The target was Rpo3, a subunit of the archaeal DNA-directed RNA polymerase; the sequence used may represent one domain of it.

Target sequence: MKLEILNEEDDVLEAQLSNANPAVANALRRSMMTKVPTLAIKELHINQNESGLFDEVLANRMGQIPLTIPQNIDEDDTVHIAVQQEGETAVHASDIQAGNDEAEPVNPDALIVELKEGQELTLEGEAELNTGDEHAKHQGGTIGYQKTDDGQFVFRIESTSGYTNKELLQQSIQEIKDELDEFEEAVAEL

The site combined the target's C-terminal helix, from I176 to A188, with a helical stretch bearing A23, V24 and A27. The former mixed nonpolar side chains such as L180, F183 and V187 with acidic ones such as E179, D181 and E184. Target M1, L190 and the N19–N21 loop lay at the margins.

The starting binder was a 65-residue miniprotein with two helices facing this surface.

Starting sequence: REFDFDSISDEIYQLALALYYDLKEDYRNGELSEDEEELYYKLKNIIERYERYLRRRRRRNRRNQ

Here is the predicted structure of the unmutated complex.
Amino acid sequence: MKLEILNEEDDVLEAQLSNANPAVANALRRSMMTKVPTLAIKELHINQNESGLFDEVLANRMGQIPLTIPQNIDEDDTVHIAVQQEGETAVHASDIQAGNDEAEPVNPDALIVELKEGQELTLEGEAELNTGDEHAKHQGGTIGYQKTDDGQFVFRIESTSGYTNKELLQQSIQEIKDELDEFEEAVAEL
Amino acid sequence: REFDFDSISDEIYQLALALYYDLKEDYRNGELSEDEEELYYKLKNIIERYERYLRRRRRRNRRNQ
């Protein structure tokens, strides 16, 4: 069984899985989409919102902002975030202040909201690691594959999270290994 | 996070079987790398223990019927 990178250009990673059965290919795809923990803002405490967006719309928009994942973050850890802005300005993802320097918006120019003169936006909240199985905002990416005539699987991997395409693939393999280790420990107790 | 043995054990068992069979042919030919051979023996042990558990569980269920 062998995994090779075929194309690493632009927004899509192509990888070939050789000498593997379809169940392994499906498990890899599902791991990338729904099993790899990703960082996203969970809940906001909005102190002041004078913008033109309802609090719920603002919170949902902020929850969809992909954040890079700090190297040594545990699943129980959170990253504190805050926004404090006063108009006249456009508030972008880069205006999010994070309590961990390694947690940054993937798209710093993403628009959160526009403030007119005299309008204030003050909020804080926490970002957490979670999986796409728990909430769609934590989905790792869009992944598909095609089987070639000679029985190889060619994946197309497009991250929608704070991982790069290559990092998402690497993390999905690690997640499968961790699940097997947990299962091994569980069955040893039987 | 938490491993729920009853709700997801069949899914991970099927994955372990699939991986085991993918490596088995190369193992028989002596063509596994050191890392692949380690994975092969890990998978074999997992499969054997879980299948033993399933056989014991089946026997208990029959006695209760």

All structures and changes in binding described here were computed, and none was checked by experiment. Substitutions refer to the binder, and each round was compared with the working design, the best sequence up to that point.

## Round 1: R1Q

R1Q left predicted affinity essentially unchanged and was not kept. At the binder's N-terminus, arginine had only grazed target E75 and E182, and glutamine made no persistent contact. The positive charge apparently contributed little from this loop position.

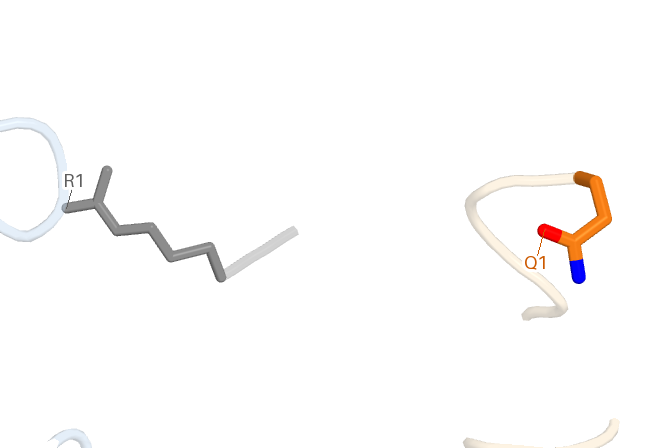
R1Q, with no target residue near enough to draw; in the close-ups, old side chains are gray, new ones orange and target residues blue. Throughout, dashed lines are the polar contacts of just the one model drawn; a bond that most other predictions lack is treated as absent in the text.

## Round 2: F5I

The calculation favored F5I, which entered the working design. In the first helix, phenylalanine had rested against target F183, A186, V187 and L190; isoleucine kept all but F183. A smaller, branched side chain may have fitted this aliphatic patch more comfortably than a ring.

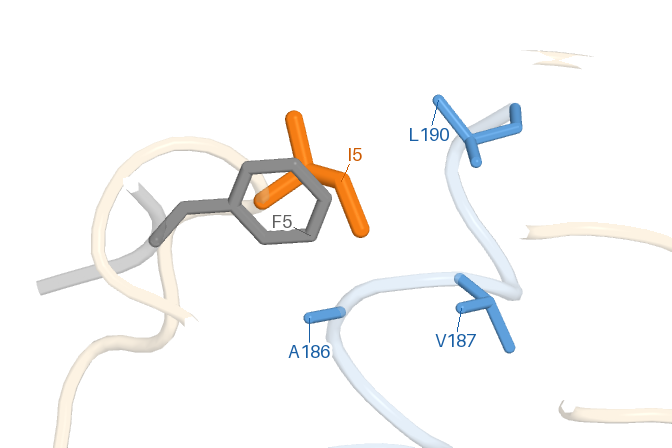
F5I beside target A186, V187 and L190.

## Round 3: Y53R

With Y53R, predicted affinity fell sharply, and the substitution was discarded. Tyrosine in the second helix had lain against target L190, whereas the variant could not be docked with confidence. A flexible, charged side chain was probably a poor replacement for a ring covering leucine.

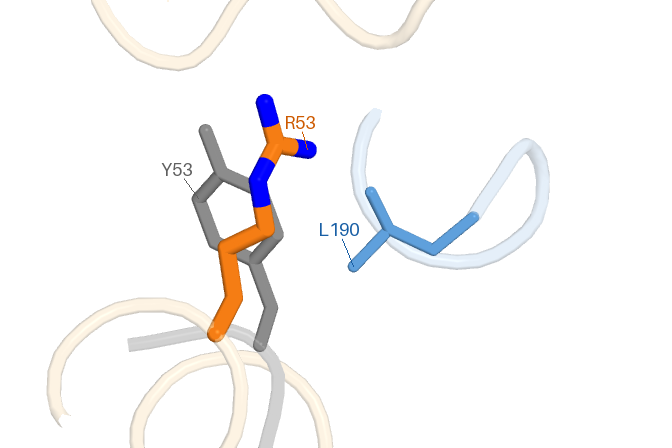
Y53R beside target L190.

## Round 4: I8M/Y13L

I8M/Y13L was strongly disfavored by the calculation and was dropped. Both first-helix positions touched target F183 before and after. Binder I5 lost target A186, while binder F3 gained F183 and binder R1 formed salt bridges with target E175 and E179. These contacts did not explain so large a decline, and neither substitution was tested alone.

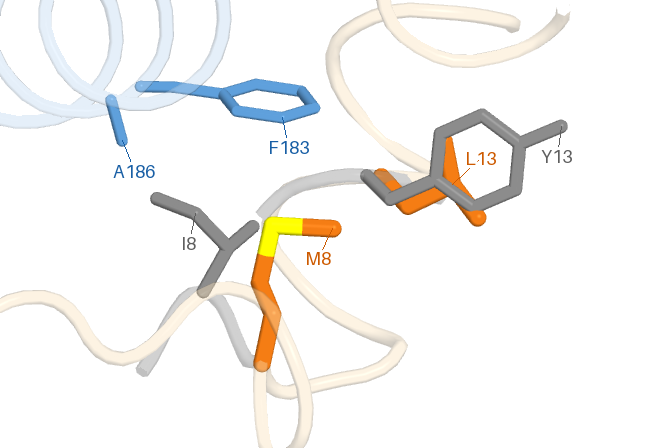
I8M/Y13L with target F183 and A186.

## Round 5: F3Y/R49K

F3Y/R49K made no appreciable difference to predicted affinity, so the working design stood. In the N-terminal loop, tyrosine retained phenylalanine's contact with target E182 but exchanged A186 for E185. In the second helix, lysine leaned on target V187 as arginine had. Both substitutions preserved the general character of the side chain, which may explain the tolerance.

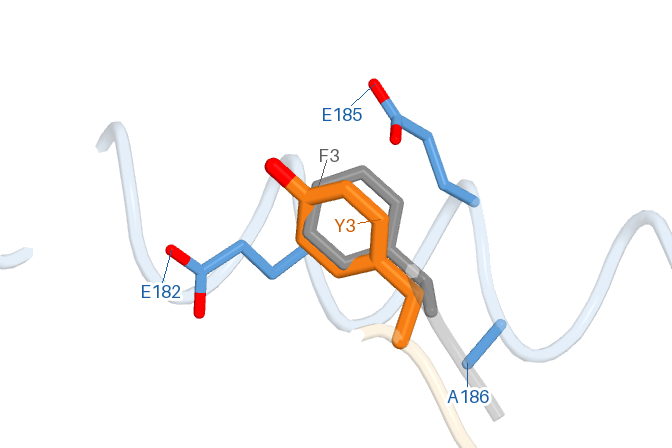
F3Y with target E182, E185 and A186.

## Round 6: D26L/Y50Q

Predicted affinity dropped steeply with D26L/Y50Q, and the pair was rejected. No reliable binding arrangement emerged. Binder D26 had only brushed target M1, whereas Y50 had covered target F183 and V187. Replacing that ring with a polar amide was the more plausible cause, although the paired change could not establish it.

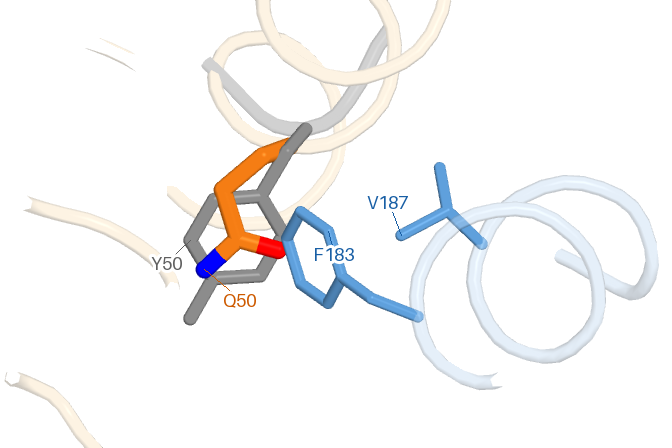
Y50Q with target F183 and V187.

## Round 7: L19F/D22N

L19F/D22N raised predicted affinity, and both first-helix substitutions were carried forward. Phenylalanine kept leucine's contacts with target M1 and V24 and also reached I176. Asparagine preserved aspartate's hydrogen bonding to target N21, added a bond to the backbone of N19 and touched V24. Nearby, binder D26 gained a hydrogen bond to target N19, although binder I12 lost target E179 and L180.

The larger ring could span more nonpolar surface, and an amide, unlike a carboxylate, can donate hydrogen bonds to backbone carbonyls. Either change, or both, could have produced the gain.

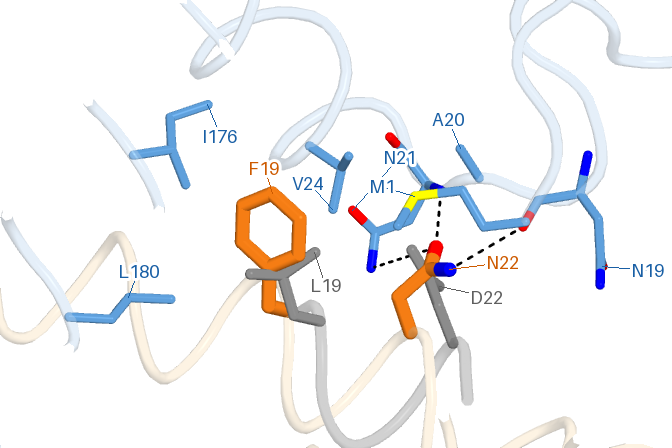
L19F/D22N with target M1, N19, A20, N21, V24 and I176.

## Round 8: K42W

The calculation disfavored K42W, and lysine was retained. From the second helix it had formed salt bridges with target D181 and E184. Tryptophan lay against target L180 and E184 but could not pair with their neighboring negative charges, and binder Y13 also lost target F183. Added nonpolar contact seemingly did not repay the lost electrostatic attraction.

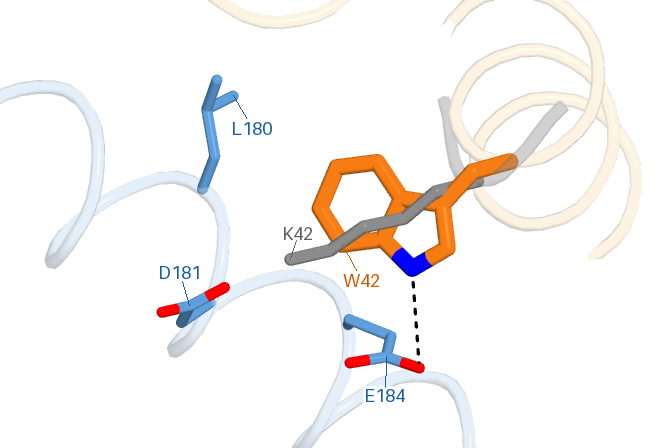
K42W with target L180, D181 and E184.

## Round 9: I12A/Y40F

I12A/Y40F was neutral in the calculation and was not adopted. Alanine still touched target F183 from the first helix, while position 40 in the second had no lasting target contact with either ring. The bulk of isoleucine therefore appeared dispensable at position 12.

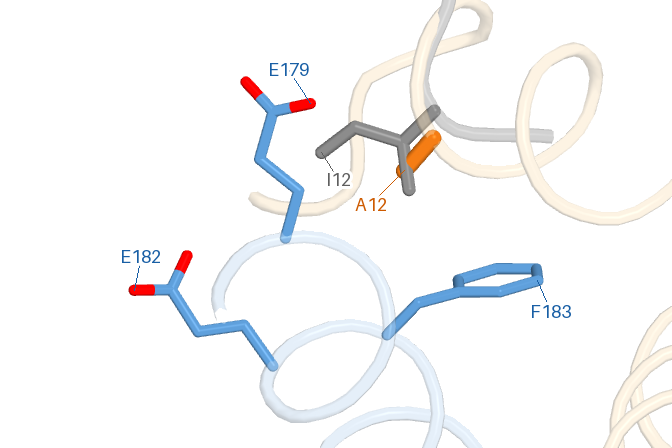
I12A with target E179, E182 and F183.

## Round 10: N22S/I46L

N22S/I46L caused a large fall in predicted affinity and was set aside. Serine only skimmed the target loop, losing asparagine's hydrogen bonds to N19 and N21, and binder D26 lost its bond to target N19. Leucine at position 46 kept isoleucine's contacts with target F183, E184 and V187. The pattern suggested that serine was too short to secure the loop, though a cost from leucine could not be excluded.

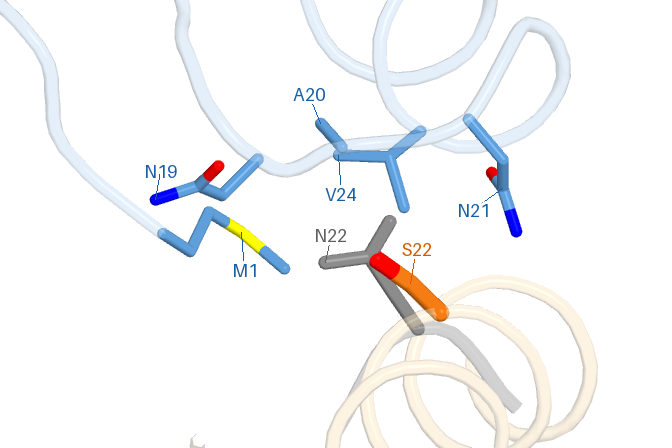
N22S with target M1, N19, A20, N21 and V24.

## Round 11: A18I/R49F

The calculation weighed heavily against A18I/R49F, which was not kept. Isoleucine in the first helix retained target A23 and added V24, but alanine's backbone hydrogen bond to target N21 disappeared. Phenylalanine still touched target V187 but lacked arginine's hydrogen bonds to the backbone of V187, A188 and L190. Binder I5 also lost its hold on target A186, V187 and L190. Crowding at position 18, lost polar bonding at 49, or both may have shifted the binder.

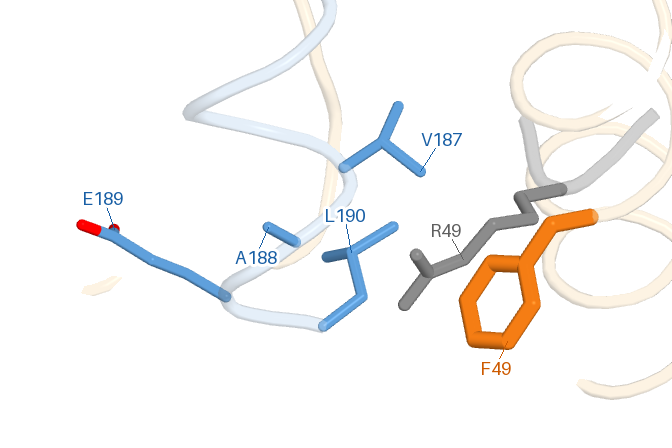
R49F with target V187, A188, E189 and L190.

## Round 12: I8D/I12A

Predicted affinity rose with I8D/I12A, and the pair joined the working design. Isoleucine at position 8 had touched target F183 and A186, whereas aspartate made no stable contact. Alanine at 12 kept target F183 and added E179. Binder F3 and I5 both gained F183, and F3 also reached target A186, although I5 lost V187.

Removing bulk may have let neighboring side chains settle around target F183. The neutral result of I12A/Y40F hinted that I8D mattered, but it was never tested alone.

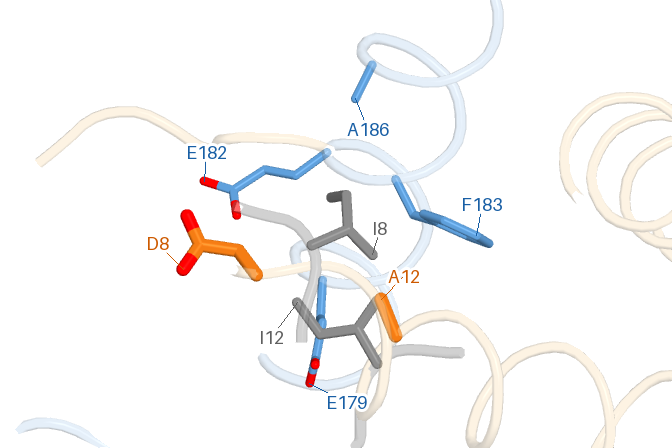
I8D/I12A with target E179, E182, F183 and A186.

## Round 13: S9G

S9G was favored by the calculation and was carried forward. Serine in the first helix had pressed against target F183, which glycine scarcely reached. Binder F3 gained target E182, while binder R49 lost target A188. Glycine usually destabilizes helices, but here removing a hydroxyl-bearing side chain may have eased the fit beside the target's ring. The contacts alone did not settle the cause.

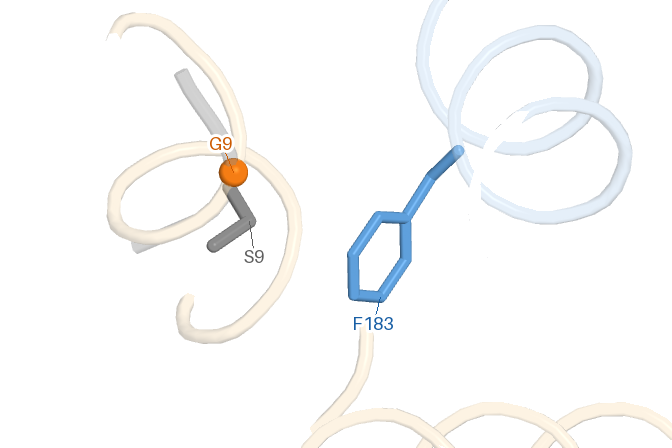
S9G beside target F183.

## Round 14: D26N

Predicted affinity held about level with D26N, so aspartate stayed. Its hydrogen bond to target N19 gave way to a glancing contact, and binder K42 lost its salt bridge with target D181. Neither interaction seemed essential by itself.

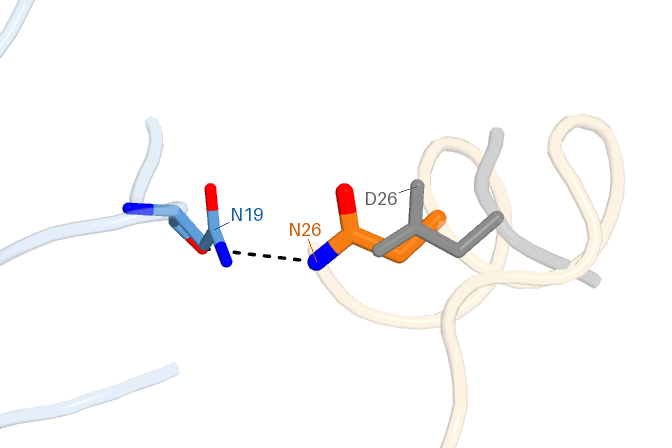
D26N beside target N19.

## Round 15: I46F/Y53V

I46F/Y53V lowered predicted affinity and was rejected. In the second helix, position 46 still met target F183, E184 and V187, and position 53 still met L190. With the same partners on both sides, the contacts gave no clear explanation. Phenylalanine may have been too bulky, or valine too small.

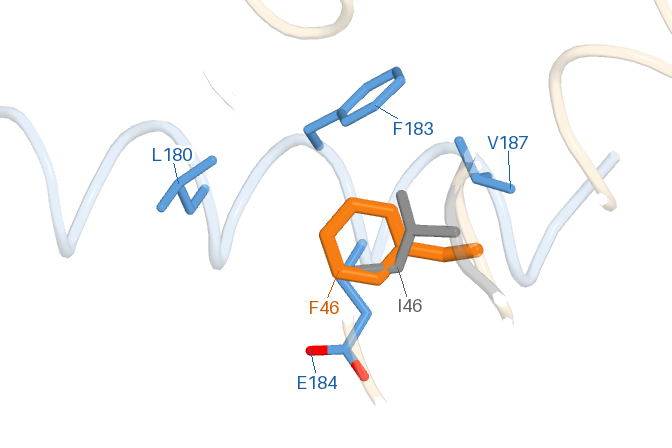
I46F with target L180, F183, E184 and V187.

## The final design

The best design carried F5I, I8D, S9G, I12A, L19F and D22N. Its predicted affinity was far above that of the starting binder, and its interface was modelled with confidence.

Final sequence: REFDIDSDGDEAYQLALAFYYNLKEDYRNGELSEDEEELYYKLKNIIERYERYLRRRRRRNRRNQ

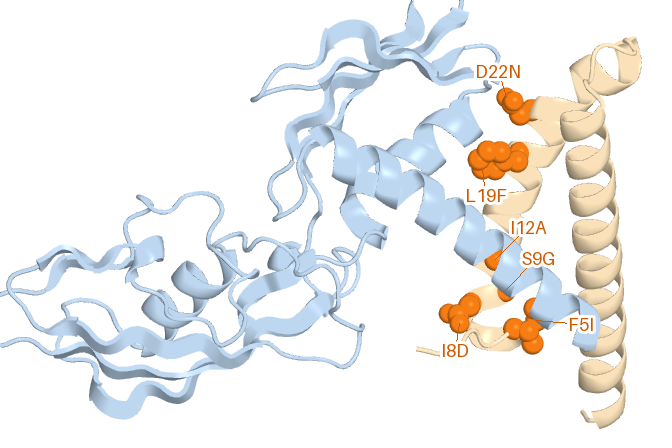
The final complex, with the target pale blue, the binder pale orange and side chains that differ from the start shown as orange spheres.

## What the predictions favored

Target F183 was the center of the modelled interface, surrounded by binder F3, I5, A12, Y13, A16, I46 and Y50, with L15 alongside on target I176, E179 and L180. The predictions favored a close nonpolar fit without excess bulk: isoleucine at binder position 5, glycine at 9 and, as a pair, aspartate at 8 with alanine at 12. In the second helix, they favored keeping I46 and the rings of Y50 and Y53 over target F183, V187 and L190.

At the other end of the site, the favored combination was binder F19 against target M1, V24 and I176, with an amide at binder position 22 bonding to the backbone of target N19 and N21. Lysine at binder position 42 suited the acidic target residues D181 and E184. Binder positions 1, 3, 26, 40 and 49 tolerated mild changes.

The clearest substitutions to avoid were arginine at binder position 53 and tryptophan at 42. The predictions also argued, though only through paired changes, against shortening N22, making Y50 polar, enlarging A18, replacing Y13 or I46, or putting an aromatic ring in place of R49.